# Recognizing the helical surface of a sigma24 homolog

A protein surface that mixes hydrocarbon with charge poses a double problem. A partner can gain by shielding leucines and valines from water, but it must also accommodate the lysines, arginines and glutamates among them, which are costly to strip of solvent. The site studied here was such a surface, on a sigma24 homolog from Eubacteriales, a specialized sigma subunit of DNA-directed RNA polymerase.

Target sequence: MVDSDEEKDLVEKLYNTYKNTLYNICFAIVRNRTDAEDAVHDTFIRIIDNLCKIKDVDSPQTKAFCIVIARNVAVDILRKSKKSVFVTEEELDFYESDIKNEETALSNIGVERLKQALRRLPKEYYDVLMLNVKFGCSLSEMSGILGISYQAVRYKLRKARSILLKETEVKNEQH

Starting minibinder, 74 residues: DDDDDEDDDDEFDEEIEELQRRAAKVGSSPKIRKLLFLARILIKPAKSGSKRARKLFRLLKSQLKKQIAKEAAQ

Here is the predicted structure of the unmutated complex.
Amino acid sequence: MVDSDEEKDLVEKLYNTYKNTLYNICFAIVRNRTDAEDAVHDTFIRIIDNLCKIKDVDSPQTKAFCIVIARNVAVDILRKSKKSVFVTEEELDFYESDIKNEETALSNIGVERLKQALRRLPKEYYDVLMLNVKFGCSLSEMSGILGISYQAVRYKLRKARSILLKETEVKNEQH
Amino acid sequence: DDDDDEDDDDEFDEEIEELQRRAAKVGSSPKIRKLLFLARILIKPAKSGSKRARKLFRLLKSQLKKQIAKEAAQ
């Protein structure tokens, strides 16, 4: 519960600064507008509960903190809906409709394998790619967000890319 | 400056930044954003000399150009 006018102003600034970023993160996980809106709402409830940890609205630490909360809230929503933390049926249909351009079928074999590999990537490796590549978090920020060492972050990023590239290999026969 | 690779490996980044700017002019559909994400994942191994990453990057770049042109024409 917000207890002072200073806290109300801080919450309003956080909301205006991060609402769209947090919605995009939540939607990327739940792939449903209603669930993403619920996740953003629940995210801000948790931010308010931890308001004392926030010093500056625009700091990288504040951004990282909000992103971690949003990701955890969205995953919890998936689990409460009795869906796995993996891709939903709606998400699968969306990906299939995007892929069905026939004009590049043969040149797409490696790209199709890359897309499939991304979908099957273990959560810990998918998360580091999203934080670093999509959301632009530095390795130092990711270390703080994930609660692991800088070197562990570097390892997970390298491993994630290695897994994706390995999965694009044509096994056994070259032709 | 969290990545300790050489600072002069900008060619892959510059190519993707140009495509991202072109994509923004047409509204950056979910399809385009997914292709950009995949291409950006490959930049690091492509800079490190992985031939497979370089091949995939070129394919993704080609698909990006086609998709942007398609959406620009409606």

All structures and outcomes below came from computation, and none was confirmed by experiment.

The binder presented its second and third helices to the target. On helix 2, F37 lay against target L118, L129, M130, V133 and K134, followed along the helix by L38, I41, L42 and P45. Helix 3 ran past target L165, T168 and V111. A script chose the replacements, and each design was compared with the template, meaning the best design up to that point.

## The edge formed by target R161, L165 and E169

The first design carried D2->Q/A53->Q. Binder D2, in the N-terminal loop, had made a backbone hydrogen bond to target Y150, and A53, in helix 3, had rested on target L165. The pair was computed to be strongly unfavorable, and no reliable binding pose emerged. Glutamine is longer and more polar than alanine and may have fitted poorly against the leucine, although the change in the loop could also have contributed.

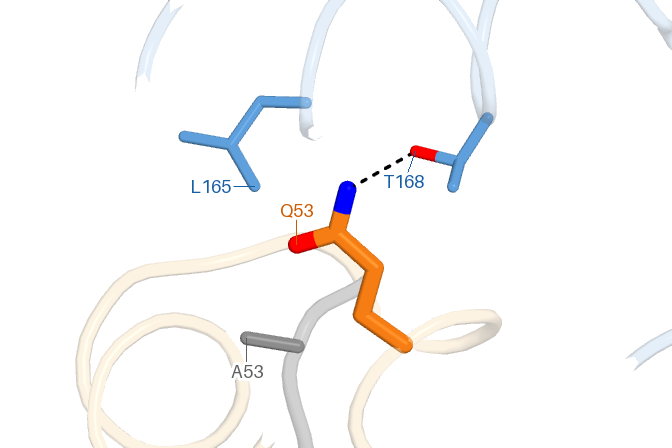
The A53->Q replacement beside target L165 and T168, with the old side chain in gray, the new one in orange and target residues in blue. The close-ups each come from a single predicted structure, whose polar contacts are dashed; a bond that most other predictions lack is treated as absent in the text.

P45->L/R52->H altered the binder on either side of the turn between helices 2 and 3. P45 had touched target R161 and L165, while R52 had formed a salt bridge with target E169. The computed effect was highly unfavorable, again leaving the binder without a credible placement. Histidine is shorter than arginine and mostly uncharged, and leucine lacks the ring that restrains a proline backbone. Either loss might have unsettled this edge.

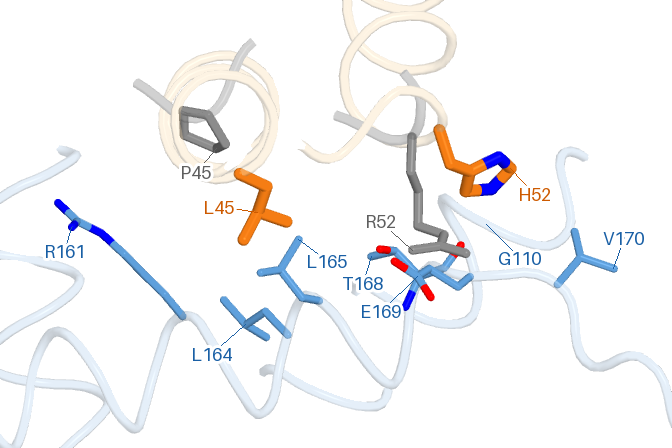
P45->L and R52->H, with target R161, L165 and E169 among the residues drawn.

In I41->V/K44->E, both replacements fell in helix 2. Binder I41 had met target L129, V133 and L164 and made a backbone hydrogen bond to R161, against which K44 also lay. This design was computed to be essentially neutral. The shorter valine gave up only L164, and E44 formed a salt bridge with R161. The gain may have offset the loss, or both may have mattered little.

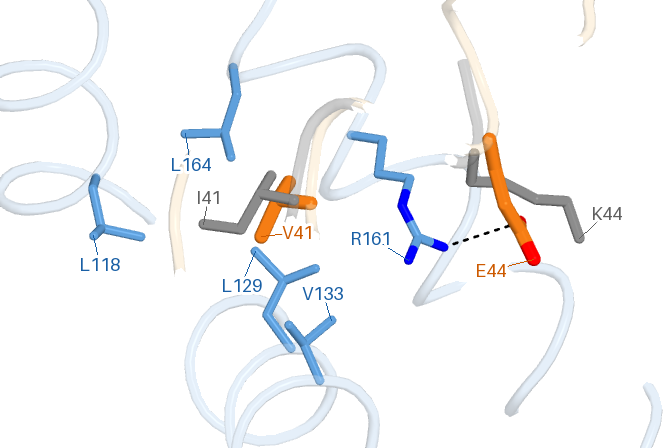
I41->V and K44->E near target L129, V133, R161 and L164.

## The binder's periphery and its leucines

D4->E/K70->A involved a binder loop residue and one near the end of helix 3, neither in steady contact with the target. The calculation showed no appreciable change. The new side chains also stayed clear of the target, which probably explained why removing a charge made so little difference.

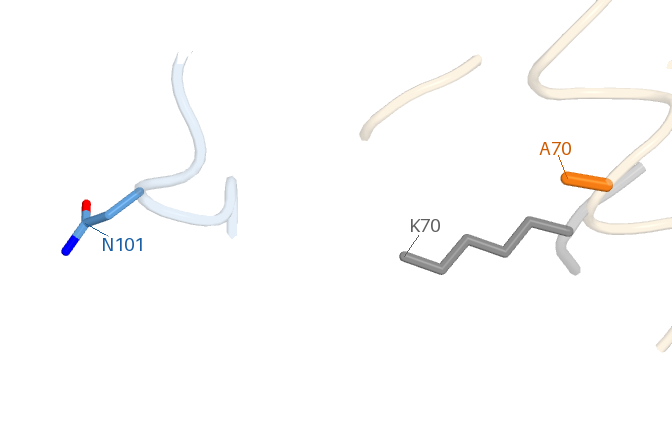
K70->A, with target N101 drawn.

Helix 3 next received L60->M/K66->Q. Binder L60 had packed against target V111, whereas K66 had only grazed target T104. Together the replacements were computed to be very unfavorable, and the model found no dependable pose. An unbranched, flexible methionine may have covered the valine less well than leucine did, but its effect could not be separated from that of the lost lysine.

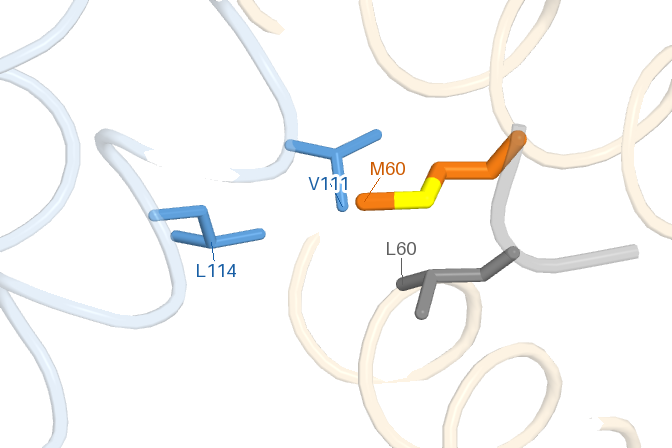
L60->M next to target V111 and L114.

D2->M/L38->A paired the loop residue bonded to target Y150 with a helix 2 leucine that had covered target L114, K115 and L118. The result was computed to be sharply unfavorable. M2 made no lasting contact, A38 scarcely reached L114 and L118, and the binder shifted. Its F37 left target L118 and picked up Y126, while its L42 lost target L165. Alanine was probably too small to fill the leucine's space, though the Y150 bond disappeared in the same step.

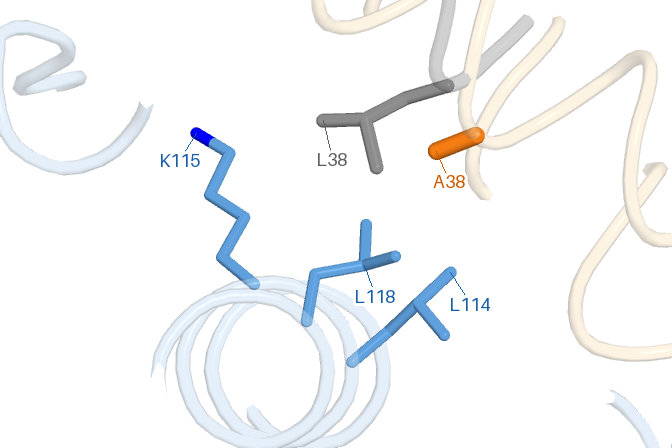
L38->A opposite target L114, K115 and L118.

With R52->A/L56->I, the changes lay wholly in helix 3, where R52 had paired with target E169 and L56 had touched target G110, V111 and T168. This combination was computed to be markedly unfavorable. A52 merely brushed E169, and I56 kept G110 and T168 but lost V111. Both the missing salt bridge and the altered shape of isoleucine, which branches nearer the backbone, were plausible causes.

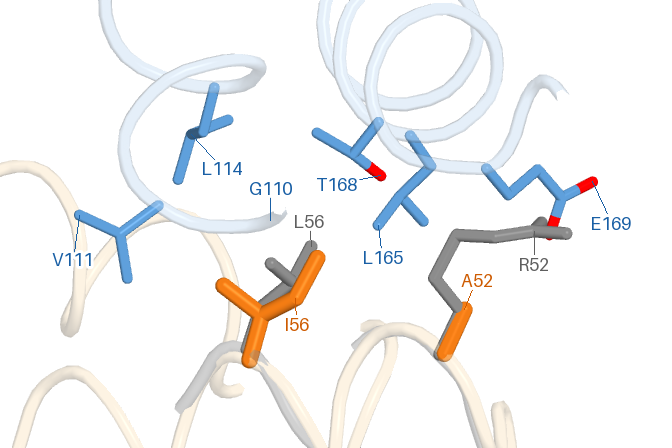
R52->A and L56->I, with target G110, V111, T168 and E169 among the residues drawn.

## The end of helix 2 and the facing side of helix 3

K44->P/L59->Q replaced the binder lysine that had leaned on target R161 and a helix 3 leucine that had touched target V111. The design was computed to be favorable and became the template. P44 still packed on R161, Q59 only skimmed G110 and V111, and binder L42 lost target L165. These contacts did not explain the improvement. Proline may have stiffened the end of the helix while removing a positive charge beside an arginine, although removing that charge in the K44->E design had brought no net gain. Glutamine may also have suited a partly exposed position.

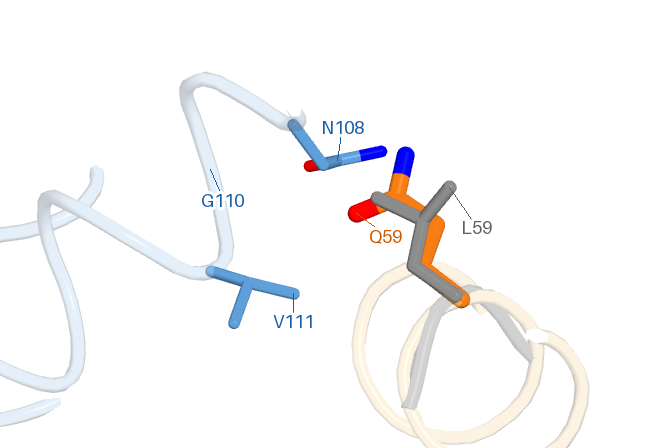
L59->Q near target N108, G110 and V111, with the old binder laid onto the new pose.

On this template, I41->V/L42->F changed neighboring residues of helix 2. I41 had contacted target L129, V133, R161 and L164, and L42 had touched target L114. Computation rated the pair strongly unfavorable. V41 again lost L164, while F42 spread across L114, L164 and L165. The pose shifted, parting binder L38 from target K115 and binder L56 from target G110. Because valine had been tolerated in an earlier pairing, the likelier cause was the aromatic ring, whose added contacts may have displaced the binder.

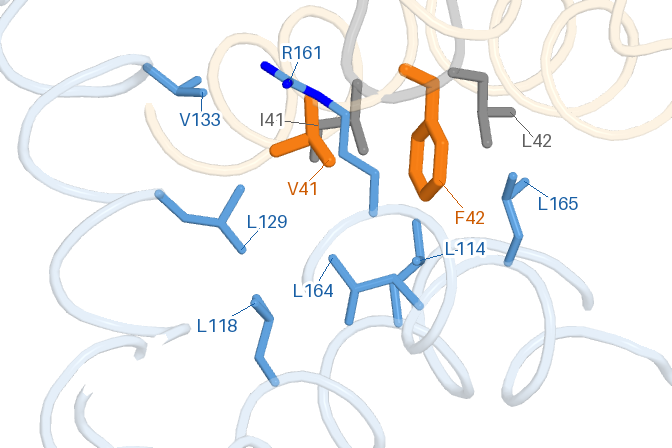
I41->V and L42->F among target L114, L129, V133, L164 and L165.

A53->Q/Q59->N returned to the binder alanine on target L165 and shortened the glutamine that skimmed target G110 and V111. It was computed to be unfavorable. Q53 retained L165 and both packed on and hydrogen-bonded to E169, while N59 faintly touched A105, all within a different pose. Both designs containing Q53 had thus disturbed the placement of the binder, suggesting that this position had little spare room, although neither tested it alone.

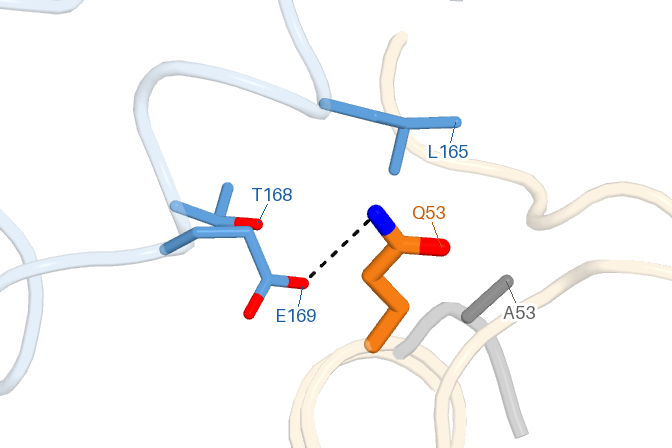
A53->Q beside target L165, T168 and E169.

The next design was I41->V/P45->I, at the binder isoleucine that reached target L164 and the proline that rested on target R161 and L165. Its computed effect was severely unfavorable. I45 kept the proline's partners, but V41 lost both L164 and the backbone hydrogen bond to R161. That bond had survived in the other V41 designs, so P45 may have held the backbone in the geometry it required. The earlier result with leucine at position 45 fitted this reading.

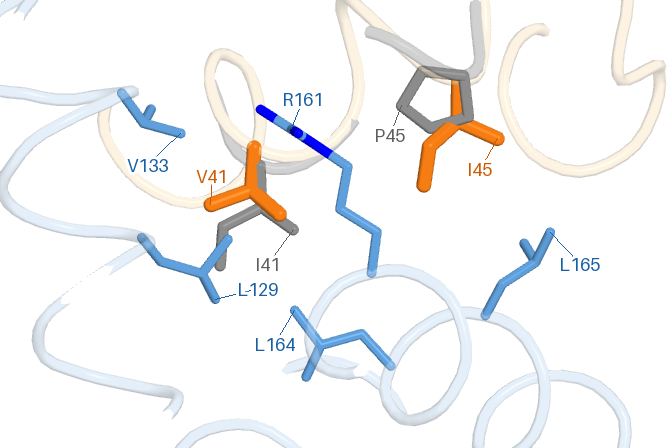
I41->V and P45->I near target L129, V133, R161, L164 and L165, with the old binder laid onto the new pose.

## The flanks near target V111 and K115

R40->Q/L60->I changed a helix 2 arginine that had lain on target V133 and the binder leucine on target V111. The outcome was computed to be about even with the template. Both new residues preserved those contacts. Position 40 apparently could do without its charge, and position 60 accepted another branched hydrocarbon in this setting.

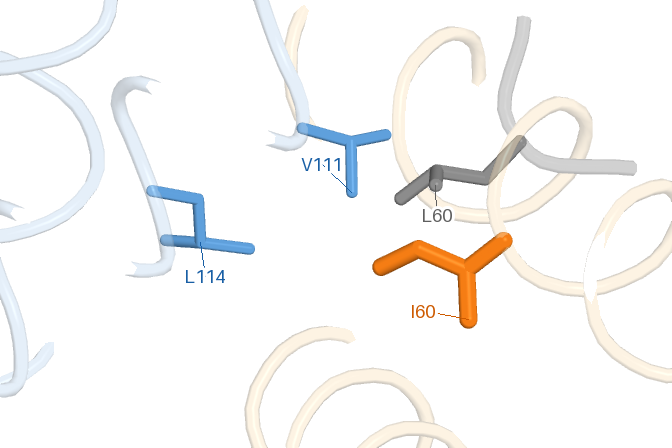
L60->I beside target V111 and L114.

In K31->E/Q63->V, the helix 2 lysine had made no steady contact, and the helix 3 glutamine had packed on target V111. These replacements were computed to be favorable, and the template was updated to include them. E31 formed a salt bridge with target K115, V63 lightly touched target S107, N108 and V111, and binder L38 regained packing on target L118. Reversing the charge near K115 offered the most direct explanation, but the valine could have shared in the gain.

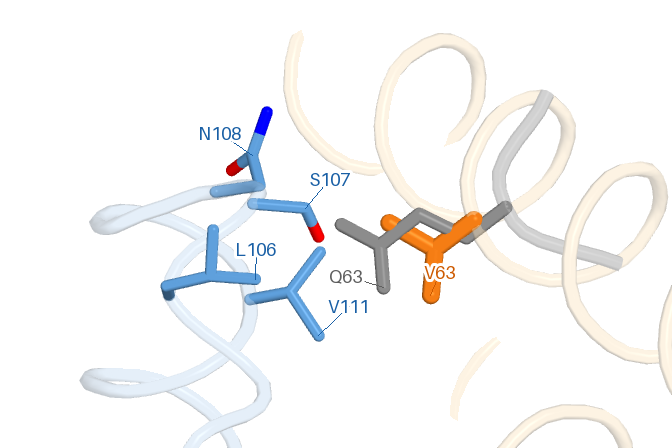
Q63->V near target L106, S107, N108 and V111.

L38->W/L60->I replaced the binder leucine covering target L114, K115 and L118 and the one now touching target V111 and L114. The pair was computed to be highly unfavorable, with no trustworthy pose. Since I60 had been tolerated on the previous template, the bulky tryptophan was the more probable cause. Taken with the alanine design, this suggested that position 38 needed a side chain of intermediate size.

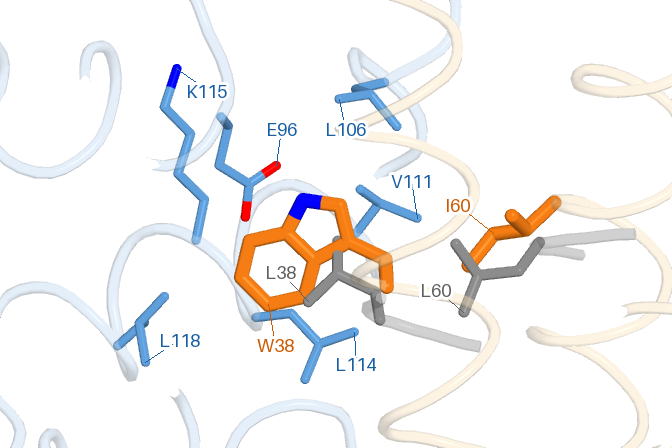
L38->W and L60->I, with target V111, L114, K115 and L118 among the residues drawn.

E6->P/E18->A removed acidic side chains from the binder's N-terminal loop and helix 1, neither of which had steadily touched the target. The computed effect was negligible. P6 and A18 likewise remained outside the interface, so they presumably had little influence on recognition.

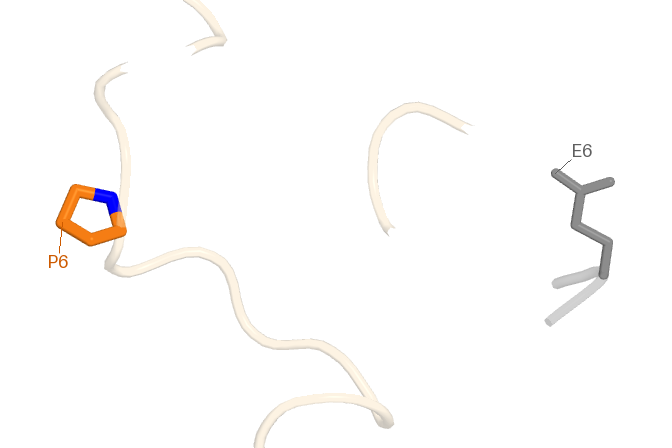
E6->P with the old binder laid onto the new pose, where no target residue was close enough to be drawn.

## What the target asked of a binder

The best design overall carried K31->E/K44->P/L59->Q/Q63->V. It was computed to be far more favorable than the starting binder, and its interface was predicted with confidence.

Final sequence: DDDDDEDDDDEFDEEIEELQRRAAKVGSSPEIRKLLFLARILIPPAKSGSKRARKLFRQLKSVLKKQIAKEAAQ

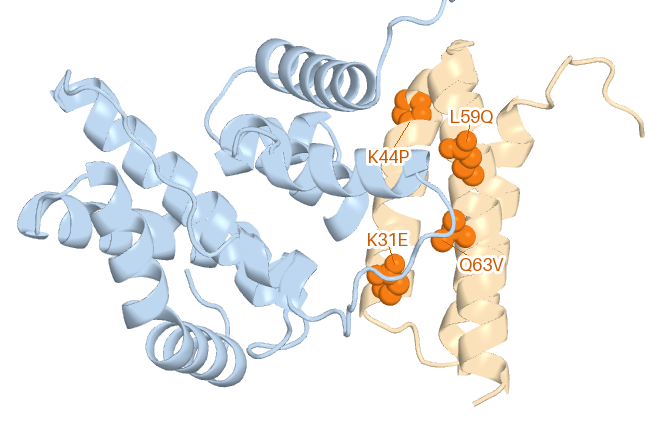
The final complex, with the target in pale blue, the binder in pale orange and the side chains that differed from the start as orange spheres.

The predictions favored a nonpolar core of closely matched shape. Binder F37, which was never varied, covered the target patch from L118 to K134, and I41 sat on target L129, V133 and L164, with valine tolerated in only one pairing. Leucine suited position 38 against target L114, K115 and L118. On helix 3, the favored residues were a small A53 against target L165, L56 against G110 and T168, and a branched aliphatic residue at position 60 against V111.

Around that core, the predictions favored prolines at binder positions 44 and 45 beside target R161, an acid at 31 facing target K115, and a long arginine at 52 reaching target L165 and E169, although its salt bridge was absent from the final model. Q59 and V63 accompanied the improvements, but because replacements always came in pairs, these preferences remained inferences.

The changes to avoid, by the same predictions, were a very small or very large residue at binder position 38, an aromatic ring at 42, loss of P45 or R52, glutamine at 53 and possibly methionine at 60. Added contacts did not help in designs where the binder moved from its pose, and replacements that stayed away from the interface made little computed difference.